Side-chain replacements in a nanobody against a Polynucleobacter transcriptional regulator

The site on this Polynucleobacter transcriptional regulator poses a problem of mixed chemistry. Leucine and isoleucine side chains share a helical surface with charged and polar groups, beside hydrophobic residues from a strand. A binder has to cover the greasy parts without leaving buried polar groups unpaired.

Target sequence, possibly one domain of the protein: MKLEFIGPASLLENGNVAFPALLDAKPMQCVFSFEALQDLDADGVEKDSLRLFQNHQLKLLSIAENKILAGHAVDGAVHVFSHDLVLD

Starting nanobody (VHH): QVQLQESGGGLEQAGDSLRLSCAASGLTFSNYAMGWFRQAPGKEREFVAYISPLGALTYYTNSVKGRFTISRDNAKNTVYLQMNSLKPEDTAVYYCARFKGLFFDAGVDSVDYWGQGTQVTVSS

This is the structural model for those sequences.
């Protein structure tokens, strides 16, 4: 299994953020829900989903990679939700 | 049982290069993020480099960015640290580390297994 994060991040119409990747040379999208991005903003002051993603990019992409490893990719996408941000 | 075995340490001159290796045994290597920490005499062990389970993400402490490169070969269960443009302040014992969390955390408490360490000494 070979994963490459390509980017750049882009804002979707629903406020989610998408990040392009390749899994075994095939296109894949990593999609981060608006709610998950808001949960990372401890002070609740940042409204720009792209900026929230950029500020937490390493953590968010790490979670996406682990979900891909666990076999949770569906139809060429992996989705990161608020419940995926549990640190323990 | 998990074991991490570092190799490749030695005495170098400033400006030289050195490659460290860390062989892992007793686990599914490709499921774990790996990294390198270092400890200079009289100082606390500090984070150096991180690599995600599939090698898709890397991260470095600021003092080594652009000079050090972490890589992994999951077929050989091995992590590498290529150290270029060595400086005397890079002198330390270098430890291979396996991270226990699902995402990057540079703290020593995020590591569940350590190697025995390999000495790197850089003279001016």
């Amino acid at each position: 299994m070979k994963l490459e994060f390509i980017g750049p991040a882009s804002l979707l119409e629903n406020g989610n953020v998408a990040f392009p990747a390749l899994l075994d040379a095939k296109p894949m999208q990593c999609v981060f829900s608006f709610e998950a991005l808001q949960d990372l903003d401890a002070d609740g002051v940042e409204k720009d989903s792209l900026r929230l993603f950029q500020n937490h990019q390493l953590k968010l992409l790490s979670i996406a990679e682990n979900k891909i490893l666990a076999g949770h990719a569906v139809d060429g996408a992996v989705h990161v939700f608020s419940h995926d941000l549990v640190l323990d | 049982q998990v074991q991490l075995q570092e190799s490749g340490g030695g005495l170098e001159q400033a400006g030289d290069s050195l490659r460290l290796s860390c062989a892992a045994s007793g686990l599914t290597f490709s499921n774990y993020a790996m990294g390198w920490f270092r400890q200079a005499p009289g100082k606390e062990r500090e984070f150096v480099a991180y690599i995600s389970p599939l090698g898709a993400l890397t991260y470095y402490t600021n003092s080594v960015k652009g000079r050090f490169t972490i890589s992994r070969d999951n077929a050989k269960n091995t992590v590498y640290l290529q150290m270029n443009s060595l400086k005397p302040e890079d002198t330390a014992v270098y430890y291979c580390a396996r991270f226990k969390g699902l995402f990057f955390d540079a703290g020593v408490d995020s590591v569940d297994y350590w190697g025995q360490g390999t000495q790197v000494t850089v003279s001016s």

Numbering is sequential along each chain and follows no antibody scheme. All structures and binding effects here, however plausible, are computed and not measured.

The starting binder uses CDR2 and CDR3. In CDR2, Ser52 hydrogen-bonds to target Glu65, while Pro53, Leu54, Ala56, Leu57 and Tyr59 spread over the helix, the strand and the target's N-terminus. In CDR3, Leu102, Phe103 and Phe104 meet the helix and the loop residue Leu87. This design is the current lead at the outset.

Variant 1. Flagging L57R+F104H: probably far looser than the current lead. Binder Leu57 lies among target Phe5, Leu58, Leu61 and Ser62, and binder Phe104 also rests against Leu58. The variant has no reliable pose, so its new contacts are unknown. A charge and a polar ring plausibly suit this largely nonpolar patch poorly, and neither is kept.

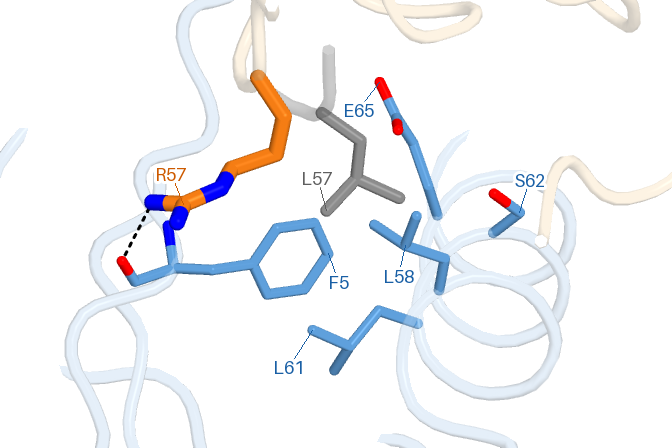
L57R beside target Phe5, Leu58, Leu61, Ser62 and Glu65, with the old side chain gray, the new one orange and target residues blue. Dashes in these pictures mark polar contacts in a single prediction; a bond that most other predictions lack is treated as absent in the text.

Variant 2. The pair N31D+L54G is predicted to underperform the current lead by a wide margin, with no dependable placement on the target. Binder Asn31, in CDR1, only grazes target Leu69. Leu54 touches target Met1, Leu3, Glu65 and Leu69, and its backbone hydrogen-bonds to Glu65. Glycine removes that side chain and loosens the loop, making it the likelier cause, though the added acid may contribute.

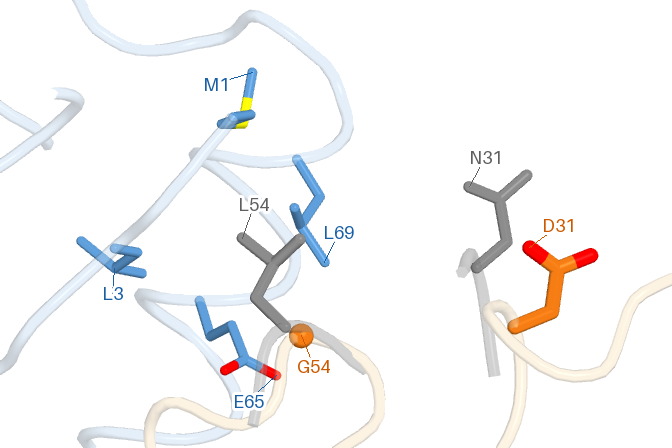
L54G and N31D near target Met1, Leu3, Glu65 and Leu69.

Variant 3. Swap in L54W+F103W and the binder ends up much weaker in prediction, without a credible pose. Both replacements enlarge hydrophobic side chains: Leu54 by target Met1 and Leu3, and Phe103 against target Lys59, Ile63 and Leu87. An indole may be too bulky for one of these spaces, but this pair cannot say which.

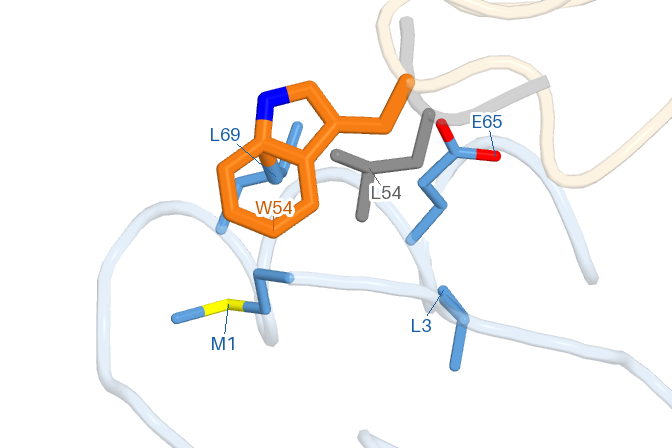
L54W among target Met1, Leu3, Glu65 and Leu69.

Variant 4. F29S+A106E comes out as probably tighter than the current lead. Neither position 29 in CDR1 nor 106 in CDR3 holds a steady target contact, before or after. Binder Asn31 now settles against target Leu69, which hints at a shift in CDR1, but the contacts do not really explain the gain. Both replacements carry forward into the new lead.

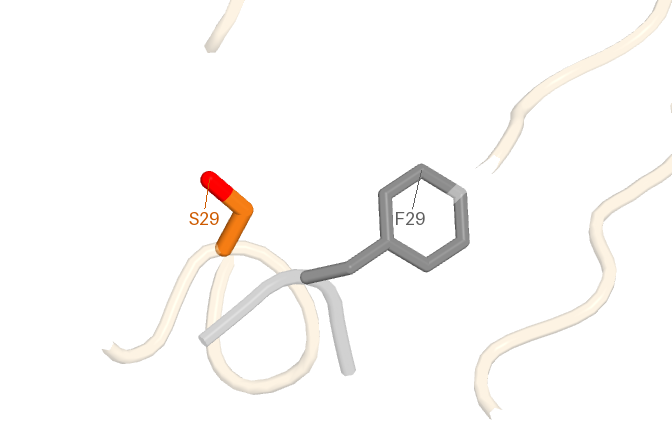
F29S, with no target residue close enough to be drawn.

Variant 5. With L54P+F103H, the modelled binder falls far behind the current lead and cannot be placed with confidence. Proline at 54 would restrict the backbone, remove its amide hydrogen and shorten the reach toward target Met1 and Leu3. Histidine puts a more polar ring where Phe103 now meets target Lys59 and Asp88. Either could be responsible.

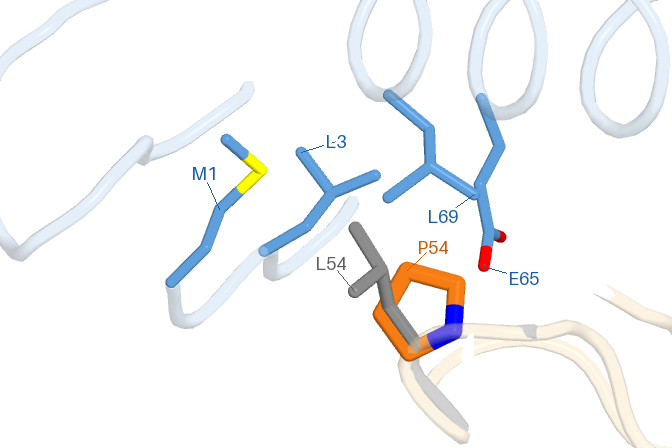
L54P laid onto the earlier design's pose, near target Met1, Leu3, Glu65 and Leu69.

Variant 6. Swap in Y59S+L102F and the result is a predicted stronger binder. Binder Tyr59 leans on target Leu58, which serine scarcely reaches. Leu102 touches target Asn66 and Leu87, with a backbone hydrogen bond to Asn66. Phe102 gives up that bond and Leu87 but lies against Ile63 and Asn66, while binder Asn31 leaves Leu69. A broader nonpolar face on the helix may outweigh these losses, although neither replacement is isolated. The pair becomes part of the current lead.

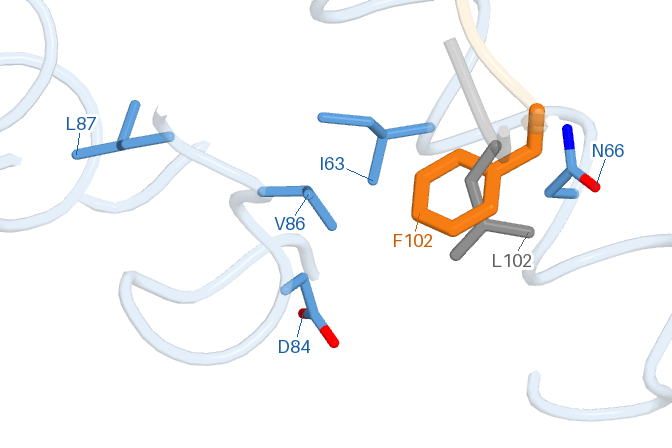
L102F beside target Ile63, Asn66, Asp84, Val86 and Leu87.

Variant 7. Flagging A56G+L57D: probably much looser than the current lead, and no trustworthy pose emerges. Glycine deletes the methyl group that binder Ala56 sets against target Leu3 and Phe5. Aspartate brings a charge to Leu57's place by target Leu58 and Leu61, where shedding its water would presumably be costly.

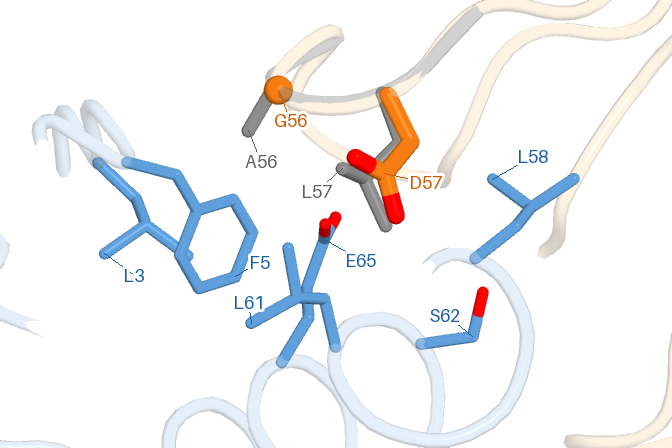
L57D and A56G laid onto the earlier design's pose, near target Leu3, Phe5, Leu58 and Leu61.

Variant 8. The pair A56P+F103Y is predicted to roughly match the current lead. Pro56 retains alanine's contacts with target Leu3 and Phe5 and adds Glu65. Tyr103 keeps target Lys59 but trades Ile63 and Val86 for Leu87, which binder Phe102 now also reaches. A compact ring at 56 and a hydroxyl at 103 both seem tolerated, unless their effects cancel. The lead is unchanged.

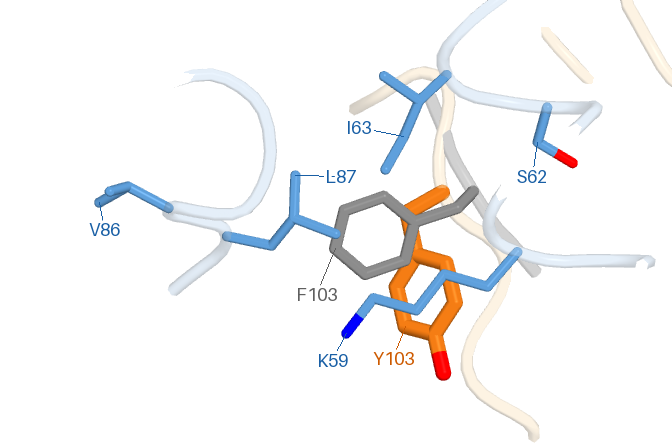
F103Y beside target Lys59, Ser62, Ile63, Val86 and Leu87.

Variant 9. Swap in L54E+A56V and modelled binding becomes far weaker, with the pose unresolved. Glutamate would put a negative charge near target Glu65 and against the nonpolar residues that Leu54 covers. Valine's branched side chain may also crowd target Leu3 and Phe5, or strain the CDR2 backbone in a way alanine and proline do not.

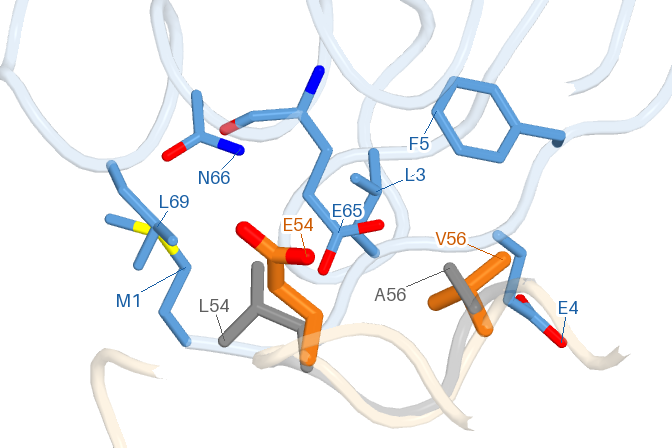
L54E and A56V laid onto the earlier design's pose, near target Met1, Leu3, Phe5, Glu65 and Leu69.

Variant 10. L57Y+F102Y is probably far looser than the current lead, and yields no convincing complex. Tyrosine is longer and flatter than the leucine fitted between target Phe5, Leu58 and Leu61, so shape may matter at 57 as well as polarity. At 102, it adds a hydroxyl to the ring beside target Ile63 and Asn66, where it might lack a partner.

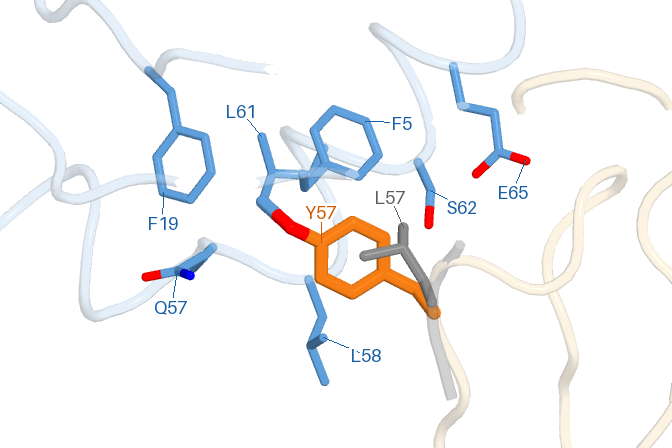
L57Y among target Phe5, Phe19, Leu58, Leu61 and Ser62.

Variant 11. The pair S59Y+F103W is predicted to outperform the current lead. Restoring binder Tyr59 recovers the contact with target Leu58. Phe103 touches target Lys59, Ile63 and Val86, whereas Trp103 spans Leu58, Lys59, Ser62 and Leu87. Binder Phe102 also gains Ser62 and Leu87. Fuller aromatic cover of the helix plausibly explains the gain, and both replacements carry forward. Since Trp103 fits here, L54W becomes the likelier problem in variant 3, though the background differs.

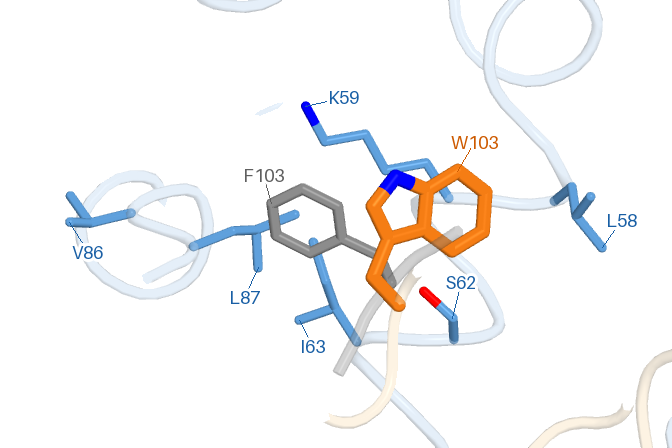
F103W beside target Leu58, Lys59, Ser62, Ile63 and Leu87.

Variant 12. Swap in Y50A+L54E and the binder is expected to be much weaker, lacking any settled pose. Binder Tyr50 only brushes target Ser62, although its ring may support the neighbouring loops. Glu54 again replaces a hydrophobic contact with an acid near target Glu65. The same outcome with a different partner strengthens the case against it, without isolating it.

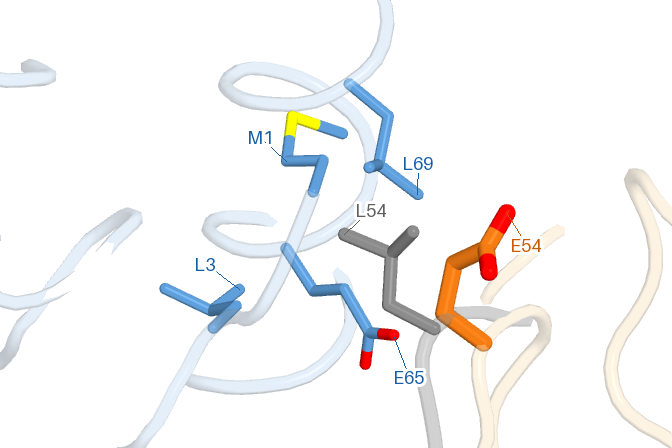
L54E among target Met1, Leu3, Glu65 and Leu69.

Variant 13. Flagging P53R+F102T: probably far looser than the current lead. Arg53 keeps proline's contact with target Leu69, touches and hydrogen-bonds to Asn66, and makes a backbone hydrogen bond to Glu65. Thr102 retains target Asn66 and Leu87 and forms a backbone hydrogen bond to Asn66, but loses Ser62 and Ile63. Binder Trp103 also lets go of Leu58 and Ser62. The new bonds apparently cannot repay the lost aromatic cover, and perhaps the lost rigidity of proline.

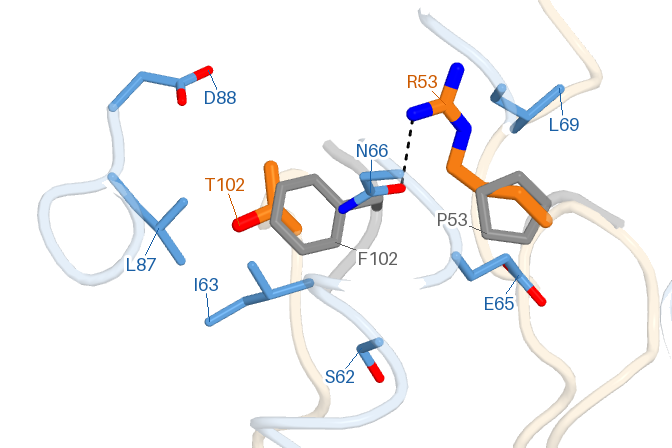
F102T and P53R near target Ser62, Ile63, Glu65, Asn66, Leu69 and Leu87.

Variant 14. In prediction, Y50H+P53V underperforms the current lead by a large margin. His50 loses tyrosine's faint touch on target Ser62. Val53 stays against target Leu69, and both it and binder Ala56 gain backbone hydrogen bonds to Glu65. In CDR3, Phe102 leaves target Ser62 and Ile63, and Trp103 trades Leu58 for Ile63. As in variant 13, extra hydrogen bonds accompany poorer CDR3 contact, suggesting that Pro53, or here Tyr50, helps seat the two loops together.

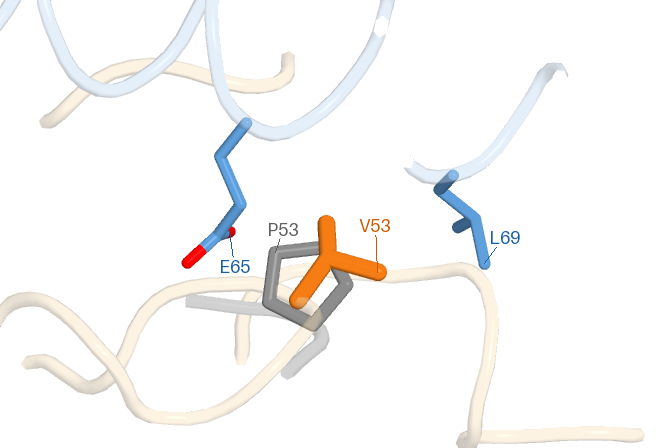
P53V beside target Glu65 and Leu69.

Variant 15. Swap in S52N+G55M and the predicted binder is far weaker, with no reliable placement. Binder Ser52 hydrogen-bonds to target Glu65, and the longer asparagine may not reproduce that geometry. Gly55 lies just within reach of the same glutamate, where methionine could crowd the target or distort the CDR2 turn.

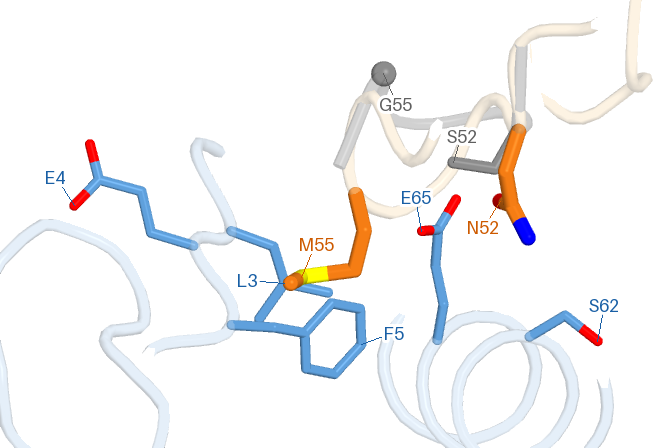
G55M and S52N laid onto the earlier design's pose, near target Leu3, Phe5, Ser62 and Glu65.

Variant 16. A56N+L57N is probably much looser than the current lead, and its pose is uncertain. Two amides replace the hydrocarbon side chains that cover target Leu3, Phe5, Leu58 and Leu61. These residues offer no side-chain hydrogen-bond partners, so even uncharged polar groups seem ill suited here.

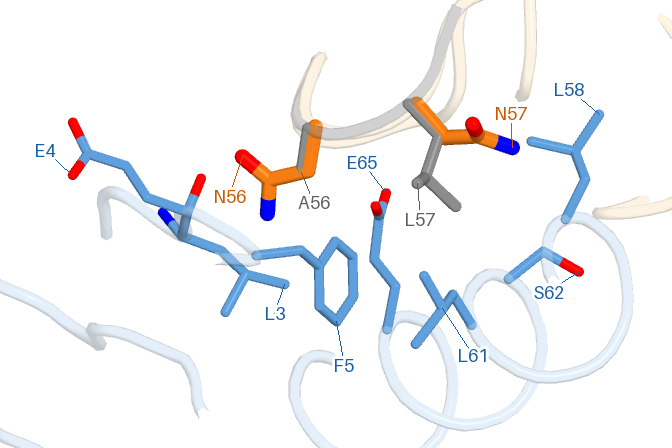
L57N and A56N laid onto the earlier design's pose, near target Leu3, Phe5, Leu58 and Leu61.

Variant 17. The pair L57W+F104M is predicted to trail the current lead by a long way. Trp57 keeps target Phe5, Leu58 and Ser62 but misses Leu61, and Met104 meets target Leu87 instead of Leu58. Binder Pro53 gains Glu65, Phe102 exchanges Asn66 for Lys59 and Val86, and Trp103 loses Lys59 and Ser62. The indole may sit less deeply than leucine and displace CDR3, though methionine could also drive that shift.

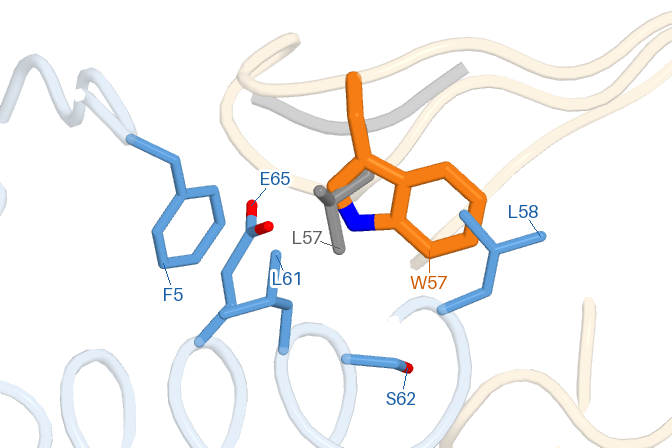
L57W among target Phe5, Leu58, Leu61, Ser62 and Glu65.

Variant 18. Swap in W103L+F104L and modelled binding stays about level with the current lead. Leu103 holds only target Lys59, giving up Leu58, Ser62 and Leu87, while Leu104 preserves phenylalanine's contact with Leu58. Binder Asn31 takes over target Leu69 from Pro53. The contacts do not explain why so much is lost at no evident cost, but aromatic rings appear dispensable at these two positions. The lead is unchanged.

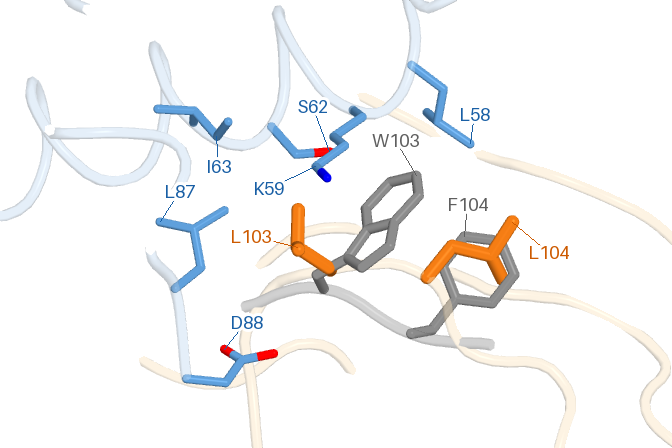
W103L and F104L near target Leu58, Lys59, Ser62, Ile63 and Leu87.

The best design overall is variant 11, which differs from the start by F29S+L102F+F103W+A106E. It has a confidently modelled interface and is predicted to bind far better than the starting nanobody.

Final sequence: QVQLQESGGGLEQAGDSLRLSCAASGLTSSNYAMGWFRQAPGKEREFVAYISPLGALTYYTNSVKGRFTISRDNAKNTVYLQMNSLKPEDTAVYYCARFKGFWFDEGVDSVDYWGQGTQVTVSS

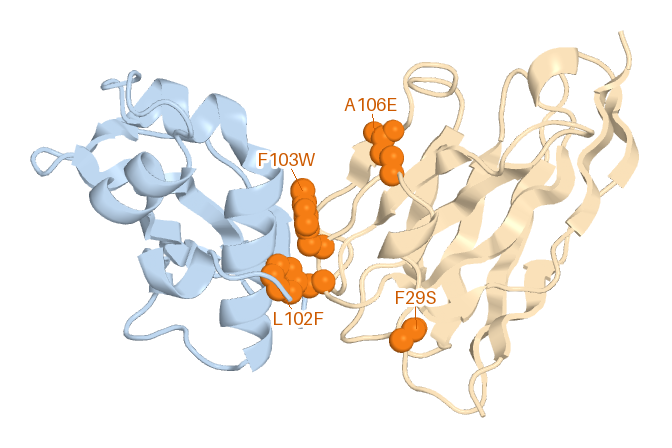
The whole final complex, with the target pale blue, the binder pale orange and side chains that differ from the start as orange spheres.

The predictions favor a closely fitted CDR2, with the caution that every replacement was tested in a pair. Binder Leu54 covers target Met1, Leu3 and Leu69, and binder Leu57 fits among Phe5, Leu58 and Leu61. Every variant that alters either leucine fares far worse, so charged, polar and bulky aromatic side chains are best avoided at both, as are glycine and proline at 54. Position 56 suits compact, nonpolar alanine or proline. Ser52 and the Leu54 backbone supply hydrogen bonds to target Glu65, and Tyr50, Pro53 and Gly55 are safest retained.

In CDR3, the predictions favor hydrophobic cover from target Leu58 to Asn66 and across to Leu87. Phenylalanine is the preferred residue at binder position 102, while variants with threonine or tyrosine there do poorly. Tryptophan at 103 and phenylalanine at 104 serve well, alongside Tyr59 from CDR2, though leucines at 103 and 104 do about as well. Ser29 and Glu106 help as a pair without steady contact. Extra hydrogen bonds that come at the expense of nonpolar cover on the helix are not favored.